# Fitting an antibody Fv to a DUF7344 protein

The binder covers a largely helical surface of a DUF7344 domain-containing protein from Halobiforma. This patch combines paired histidines, a tryptophan and several acidic side chains with an adjoining strand.

Target: MAPALDGHDDRDDSQDRGSNGADGSTLPVDAVFDVLASSRRRAVIGHFLERSSADEVPIDDLVDAVARADESNRDAVEIDLRHHHLPALADYGIVALEWTNDRVRYRESPAVERCLEVAADSRLEST

Starting Fv: VH: EVQLQQSGAEVVRSGASVKLSCTASGFSITSAAIHWVKQRPEKGLEWIGWISTRGLTLYVPKFQGKATMTADTSSNTAYLQLSSLTSEDTAVYYCNALIYDGDELFDYWGQGTLVTVSA VL: DIVMTQSQKFMSTSVGDRVSITCKASQNVGIRVAWYQQKPGQSPKLMIYSASKRYTGVPDRFTGSGSGTDFTLTISNMQSEDLADYFCQQRGGSIYTFGAGTKLELK

Structure prediction before any mutation:
């Protein structure tokens, strides 16, 4: 099972060699929940899932989106994203960081995306 | 060829300040998170904090007010200033560059700078 | 702060042995754990990151495992050049912390 955007991923890889945390397309369930435990990580992924978003965006765009979503101080959000959340997503293979160009590329994770969809449906639009 | 070159050993008096440097070659410091790490003799490694590719800083609370991290992009150099020195500040100080580049992580360390605080 | 505990400060070993060094986090850090090797007079060298990924150039005999709170660095077929201090580091919190280290010694 390849960590690629294909939209079909019939994931059933319960034992992926050397992939625990490095392959976004075949994450174990506990890794999916670790990724999704943070509202800021959910907001980052949600930004990429917006139809109008490119698969690769400047880090500043993510900072702006997250700061707007949780109405937080932008500098505090930027520190938290750059130091903590973006590296965590990269370790799980959900994103690729290109710090030379200050950009982030989304590598899609069907399991994470399905869980976000279920969470959105269950909550019903409250705003 | 990637290298982090740190400034030379320092012997400084208690109560004074010292400013350590870490100059990158082979990459721009704007492409890396620069971490500073303290190691006292026969002790483990202590993370002091981090300065981001955009110059934003995060310090471990015990180093707030003790350490000041800055970067100068024109000289491609990161700095660590230590103030109000005491014997507890006698240590080797490392700079560490962490670079995410696509699917790869690069981890580069300076050679360390010994700071000795005299009475 | 998230405390990283390496319960053994020293481990005696012989060339050819299988050695396992453990590290326990005080909170869930997911897979955001790195292992560093340090020899006297040298800077730390990254061996393992993301709990189980070998850094470039690290021999296959080094294997990292674990997630959540319990992490292990295993050296199979230990070599004399593997005698060093080994530190775990968590990157799961906002502030990174190191374990106190485990020193491998010859029997």
């Amino acid at each position: 099972m390849a960590p690629a955007l294909d939209g079909h991923d019939d994931r059933d890889d319960s034992q992926d060699r050397g992939s625990n945390g490095a392959d976004g397309s075949t994450l174990p369930v506990d890794a999916v929940f670790d990724v999704l435990a943070s509202s800021r990580r959910r907001a980052v992924i949600g930004h990429f899932l917006e139809r109008s978003s490119a698969d690769e965006v400047p880090i500043d765009d993510l900072v702006d989106a997250v700061a707007r979503a949780d109405e937080s101080n932008r500098d505090a959000v930027e520190i938290d994203l750059r130091h903590h959340h973006l590296p965590a997503l990269a370790d799980y293979g959900i994103v690729a960081l290109e710090w030379t160009n200050d950009r982030v590329r989304y590598r899609e994770s069907p399991a994470v995306e399905r869980c976000l969809e279920v969470a959105a449906d269950s909550r019903l639009e409250s705003t | 060829e990637v290298q982090l070159q740190q400034s030379g050993a320092e012997v400084v008096r208690s109560g004074a300040s010292v400013k350590l440097s870490c100059t990158a070659s082979g990459f721009s410091i704007t492409s890396a998170a620069i971490h500073w790490v303290k190691q006292r003799p026969e002790k483990g490694l202590e993370w002091i904090g981090w300065i981001s590719t955009r110059g934003l800083t995060l310090y471990v609370p015990k180093f707030q007010g003790k350490a000041t991290m800055t970067a100068d992009t024109s000289s491609n150099t990161a700095y660590l200033q230590l103030s109000s020195l005491t014997s507890e500040d006698t240590a080797v100080y490392y700079c560490n560059a962490l670079i995410y580049d696509g699917d790869e992580l690069f981890d580069y360390w300076g050679q360390g700078t010994l700071v000795t605080v005299s009475a | 702060d998230i405390v990283m505990t390496q319960s053994q400060k020293f481990m005696s070993t012989s060339v050819g042995d299988r050695v396992s060094i453990t590290c326990k986090a005080s909170q869930n850090v997911g897979i955001r754990v790195a292992w560093y090797q340090q020899k006297p007079g040298q800077s730390p060298k990254l061996m393992i990151y993301s709990a189980s990924k070998r850094y470039t150039g690290v021999p296959d005999r080094f294997t990292g495992s674990g997630s959540g709170t319990d992490f292990t660095l295993t050296i199979s077929n230990m070599q004399s050049e593997d005698l060093a201090d080994y530190f775990c580091q968590q990157r799961g919190g906002s502030i990174y912390t190191f374990g106190a280290g485990t020193k491998l010694e010859l029997k």

All complexes here are models, and all outcomes are predicted from them rather than measured. H: and L: mark the binder's heavy and light chains, each numbered sequentially, and unprefixed residues belong to the target. Each mutant is compared with the parent sequence, the best design up to that point.

## 1. L:Arg32Tyr

This substitution is predicted to impair binding greatly. In CDR-L1, L:Arg32 lies against Pro87, Ala88 and Asp91 and forms a salt bridge with that aspartate. The mutant yields no reliable pose, so a poor fit for the rigid aromatic ring is only a guess.

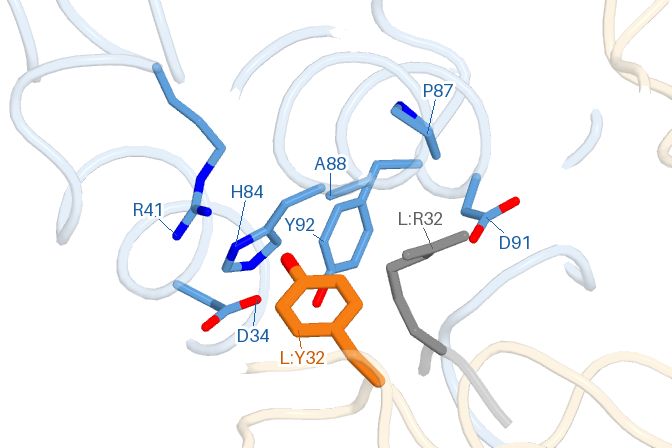
L:Arg32Tyr near Pro87, Ala88 and Asp91, with the old side chain gray, the new one orange and target residues blue. The close-ups each come from a single predicted structure, whose polar contacts are dashed; the description keeps to bonds found in a majority of the models.

## 2. H:Ile99Tyr/L:Arg32Gln

The pair is predicted to bind far worse. In CDR-H3, H:Tyr99 rests on Trp99, which isoleucine only grazed, while L:Gln32 still meets Ala88 and Asp91 but has no salt bridge. H:Tyr100 gains a hydrogen bond to Asp91 yet loses its packing with Pro87 and Trp99. Either substitution could be responsible.

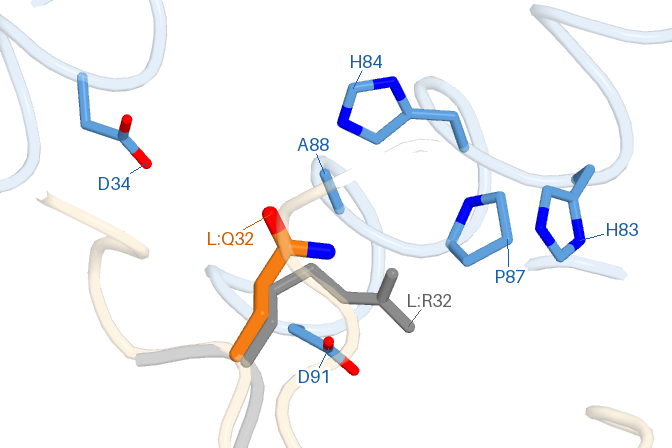
L:Arg32Gln beside Pro87, Ala88 and Asp91.

## 3. H:Arg54Gly

Predicted binding is essentially unchanged. Glycine gives up this CDR-H2 arginine's salt bridges to Asp60 and Asp102, but also ends its close approach to the like-charged Arg82, and H:Leu56 picks up contact with Asp75. These effects may cancel. The parent sequence stays.

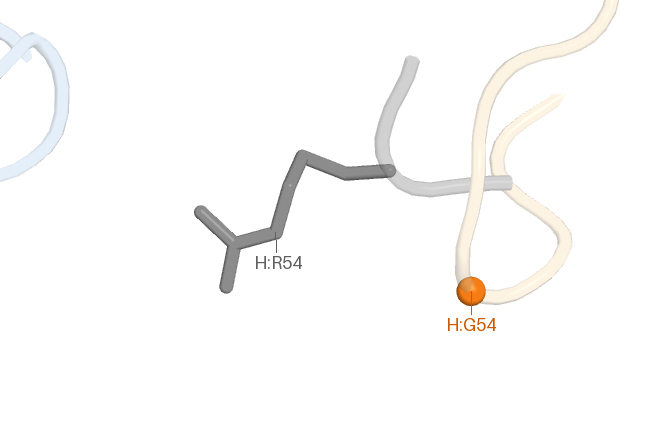
H:Arg54Gly, with the old binder overlaid on the new pose and no target residue near enough to draw.

## 4. H:Thr30Ala

No real change in affinity is expected. The CDR-H1 threonine only brushes Trp99 and alanine makes no lasting contact, so there is apparently little to lose. Threonine is retained.

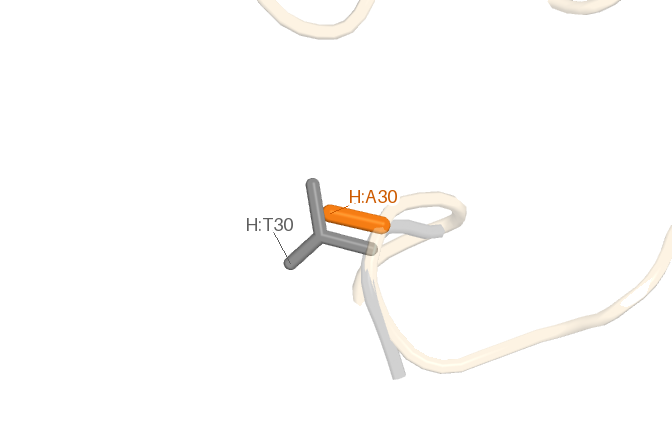
H:Thr30Ala, with no target residue close enough to show.

## 5. L:Tyr96Met

Methionine is predicted to improve binding, and this mutant becomes the parent sequence. The CDR-L3 tyrosine packed against His83 and hydrogen-bonded to its backbone, whereas methionine hardly reaches it.

The pose shifts. H:Tyr100 gains a hydrogen bond to Asp91 and L:Asn28 one to the Asp30 backbone, although L:Ser50 loses its bond to Asp91 and H:Asp101 approaches the like-charged Glu98. A slimmer, flexible side chain may let the whole Fv settle more favorably.

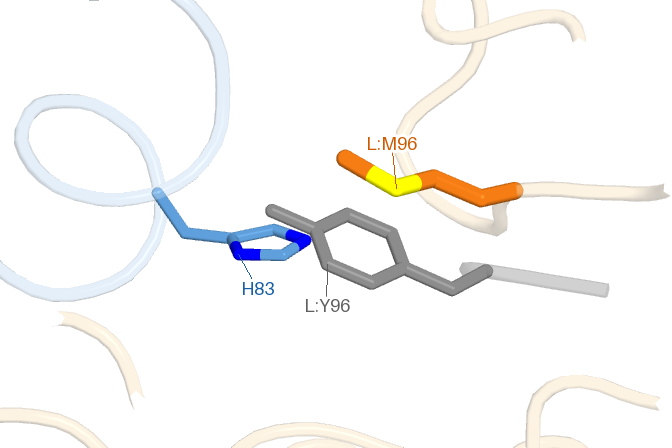
L:Tyr96Met next to His83.

## 6. H:Glu104Arg

This charge reversal in CDR-H3 leaves predicted binding about level and is not kept. Glutamate had no stable partner. In a shifted pose, arginine lies against Arg11, where repulsion may offset the added contact, including new packing between H:Trp50 and Trp99.

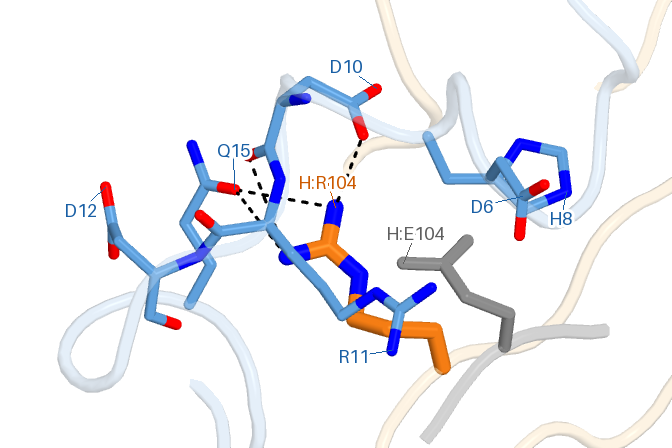
H:Glu104Arg near Asp10, Arg11 and Asp12.

## 7. H:Ile99Tyr/L:Arg32Gln

With L:Met96 in place, the pair is again expected to reduce affinity sharply. H:Tyr99 only skims Trp99, as isoleucine did. L:Gln32 keeps Ala88 but loses arginine's contacts with Pro87, Asp91 and Tyr92. The pose moves, and Trp99 loses both its packing with H:Ala33 and its backbone hydrogen bond with H:Tyr100, suggesting damage on the heavy-chain side too.

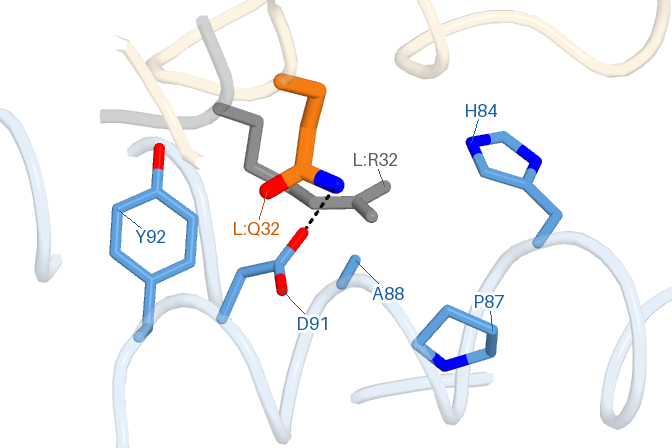
L:Arg32Gln with Pro87, Ala88, Asp91 and Tyr92.

## 8. H:Thr57Ala

The mutant is on a par with the parent sequence by the score and is set aside. Both side chains sit at the fringe of Ile79, so the hydroxyl at this CDR-H2 position seems to contribute little.

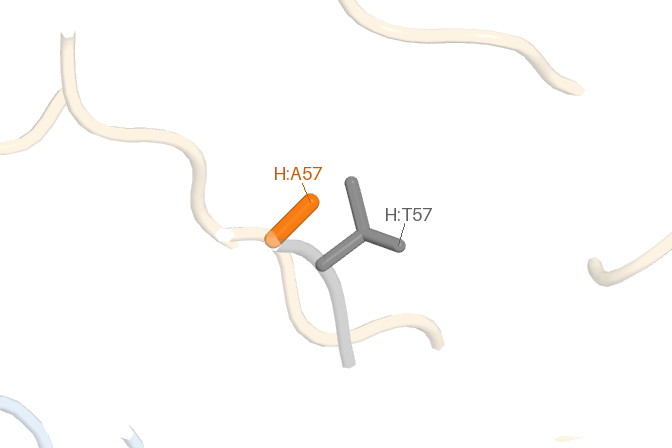
H:Thr57Ala, with no target residue within drawing range.

## 9. L:Arg32Gln

On its own, this substitution is predicted to bind worse. Glutamine touches only Ala88, and no direct bond replaces the salt bridge to Asp91. Nearby, L:Asn28 switches from Asp30 to Asp34, and the light chain lets go of Pro28. The decline is smaller than in mutant 7, which suggests that H:Ile99Tyr added its own penalty there.

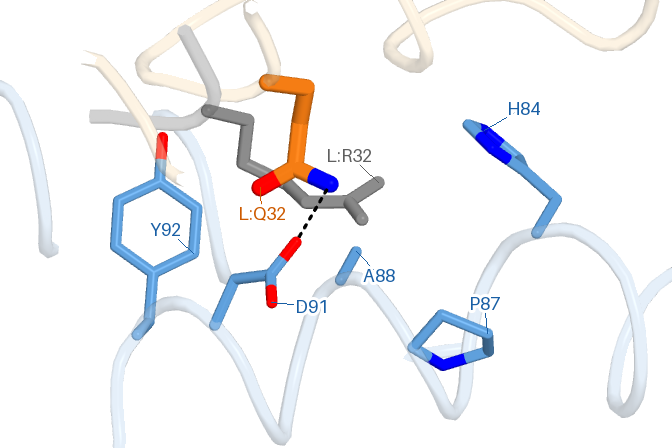
L:Arg32Gln amid His84, Pro87, Ala88, Asp91 and Tyr92.

## 10. H:Ala32Pro/H:Ala33Gly

Together these CDR-H1 substitutions are expected to enhance affinity, and both enter the parent sequence. Proline grazes Trp99 as alanine did, while glycine gives up position 33's packing with it. However, H:Ser31 now meets Trp99, H:Leu58 meets Ile79 and L:Met96 meets His83, although light-chain contacts with Pro28 and Asp30 disappear.

Proline restricts a backbone and glycine frees it, so the pair may reshape the loop. This mutant cannot separate their contributions.

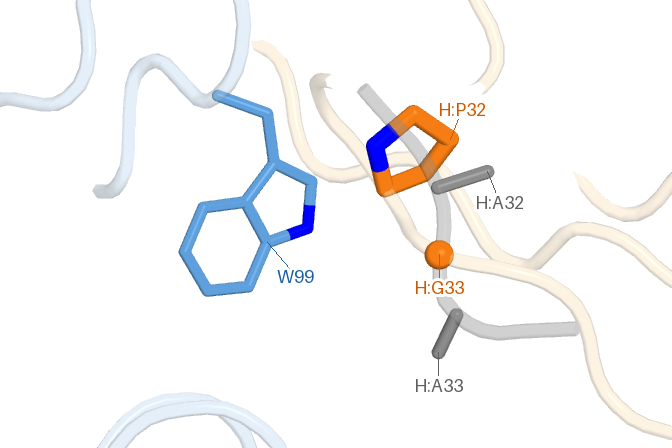
H:Ala32Pro/H:Ala33Gly beside Trp99.

## 11. H:Asp103Trp/L:Ser50Arg

The combination is predicted to impair binding and is dropped. In CDR-H3, tryptophan trades a salt bridge with Arg107 for packing against Gly93, Val95, Ala96 and Arg107. In CDR-L2, arginine forms a salt bridge with Asp91, which serine scarcely touched. Losing the Arg107 charge pair or crowding a second arginine around Asp91 could each outweigh the new contacts.

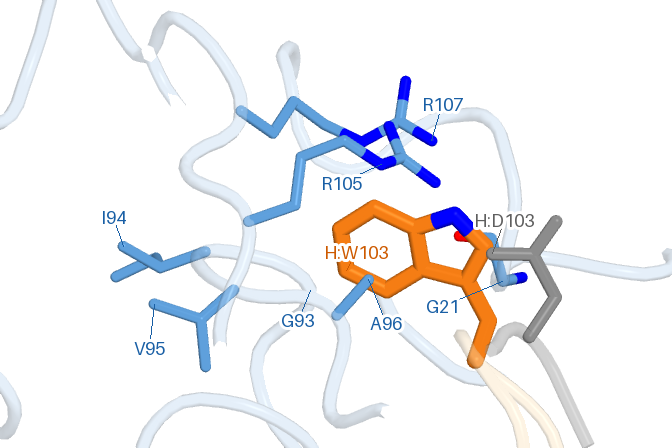
H:Asp103Trp near Gly93, Val95, Ala96 and Arg107.

## 12. H:Gly102Gln/L:Gly30Lys

This mutant is inferior by the score, so both glycines stay. H:Gln102 preserves the backbone hydrogen bond to Leu97 and adds a bond to Glu98. L:Lys30 lies against Asp34, which glycine barely reached. Elsewhere, L:Lys53 bonds to the Asp91 backbone and L:Arg32 loses Pro87. These mostly added contacts do not explain the decline.

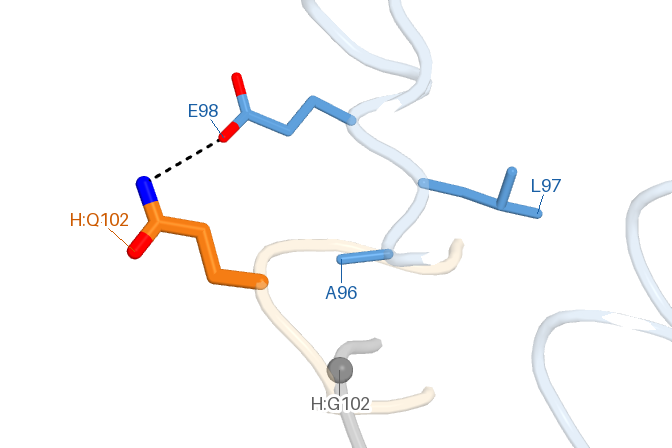
H:Gly102Gln alongside Ala96, Leu97 and Glu98.

## 13. H:Thr57Ser/L:Arg32Asn

The pair is predicted to bind about as well as the parent sequence, which is retained. H:Ser57 stays at the edge of Ile79. L:Asn32 loses the salt bridge and only brushes Ala88, Asp91 and Tyr92, while L:Asn28 gains a hydrogen bond to Asp34. The salt bridge thus appears dispensable in this setting.

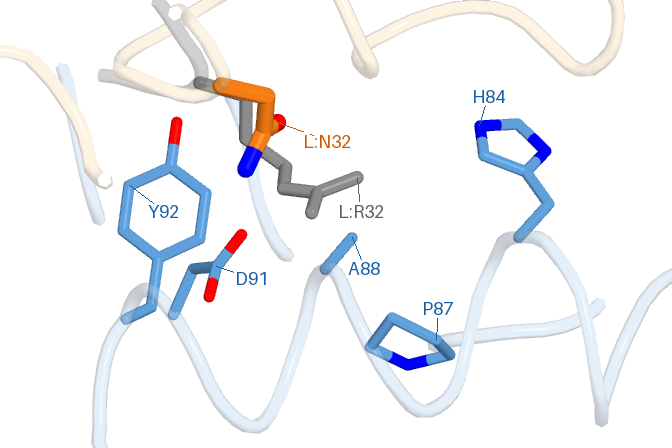
L:Arg32Asn near Ala88, Asp91 and Tyr92.

## 14. L:Arg32Gln

This time the substitution is predicted to improve binding and joins the parent sequence. Glutamine replaces the salt bridge with a hydrogen bond to Asp91, keeps Ala88 and exchanges Pro87 for Tyr92. L:Asn28 also bonds to Asp34.

Only H:Pro32 and H:Gly33 distinguish this mutant from mutant 9. They plausibly seat the Fv so that glutamine, one carbon longer than asparagine, can reach Asp91.

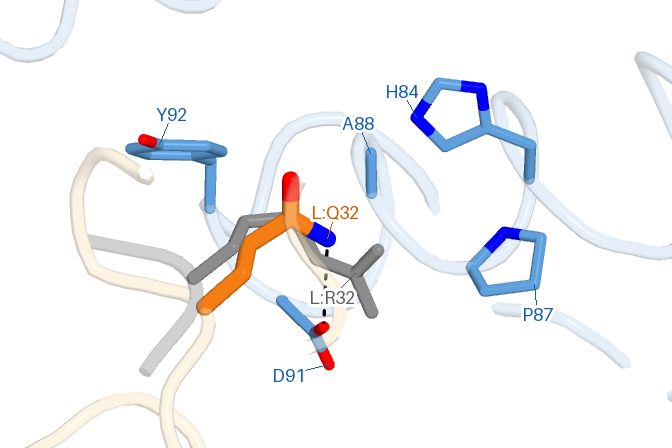
L:Arg32Gln by Ala88, Asp91 and Tyr92.

## 15. H:Gly33Ala

Restoring alanine is expected to reduce affinity greatly, so glycine stays. Neither residue holds a contact with the target, yet H:Tyr100 and L:Gln32 both lose their hydrogen bonds to Asp91, and L:Gln32 leaves Tyr92. Next to H:Pro32, the extra methyl group may distort the loop enough to disturb both chains.

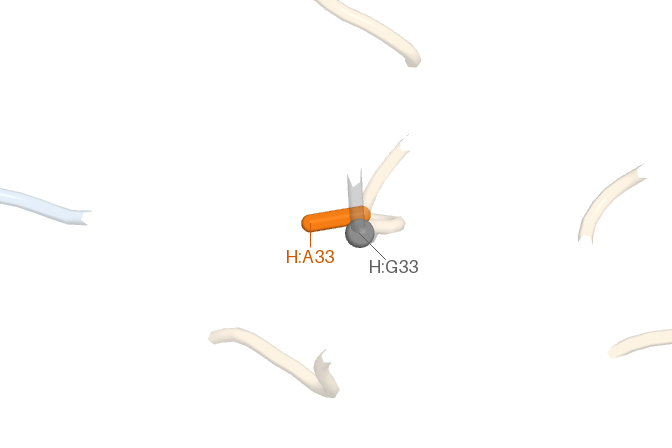
H:Gly33Ala, with no target residue near enough to appear.

## What the target wants

The best design is mutant 14, carrying H:Ala32Pro/H:Ala33Gly/L:Arg32Gln/L:Tyr96Met. It has a confidently modeled interface and is predicted to bind far better than the starting Fv.

Final Fv: VH: EVQLQQSGAEVVRSGASVKLSCTASGFSITSPGIHWVKQRPEKGLEWIGWISTRGLTLYVPKFQGKATMTADTSSNTAYLQLSSLTSEDTAVYYCNALIYDGDELFDYWGQGTLVTVSA VL: DIVMTQSQKFMSTSVGDRVSITCKASQNVGIQVAWYQQKPGQSPKLMIYSASKRYTGVPDRFTGSGSGTDFTLTISNMQSEDLADYFCQQRGGSIMTFGAGTKLELK

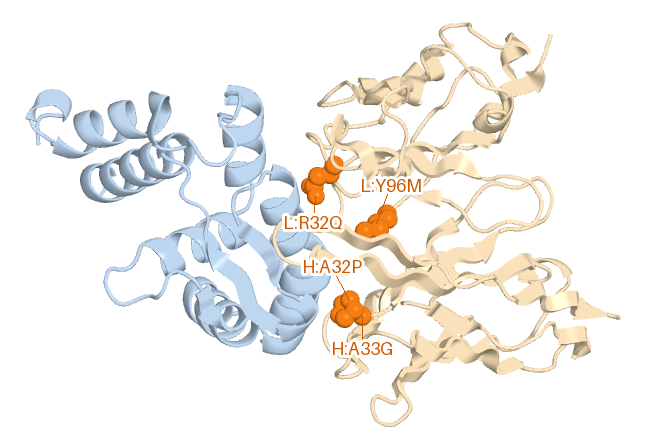
The whole final complex, with the target pale blue, the binder pale orange and side chains that differ from the start as orange spheres.

The predictions favor aromatic and aliphatic side chains over Ile79 and His83, supplied by H:Trp47, H:Trp50, H:Leu56, H:Leu58 and a flexible L:Met96. H:Tyr100 spans Pro87, Ala90, Leu97 and Trp99, and joins H:Gly102 in bonding to the target backbone at Trp99 and Leu97. An acidic H:Asp103 complements Arg107. Of these positions, the tryptophans, leucines and tyrosine were never varied, so their roles rest on contacts alone.

Asp91 is well served by neutral hydrogen-bond donors at H:Tyr100, L:Ser50 and L:Gln32, though glutamine is favored only with H:Pro32 and H:Gly33 present. H:30, H:54, H:57 and H:104 tolerate the changes tried.

The models argue against tyrosine at L:32, against tyrosine at H:99 alongside L:Gln32, and against alanine at H:33 following proline. They also disfavor the paired enlargements at H:103/L:50 and H:102/L:30, where more contact does not bring better predicted binding.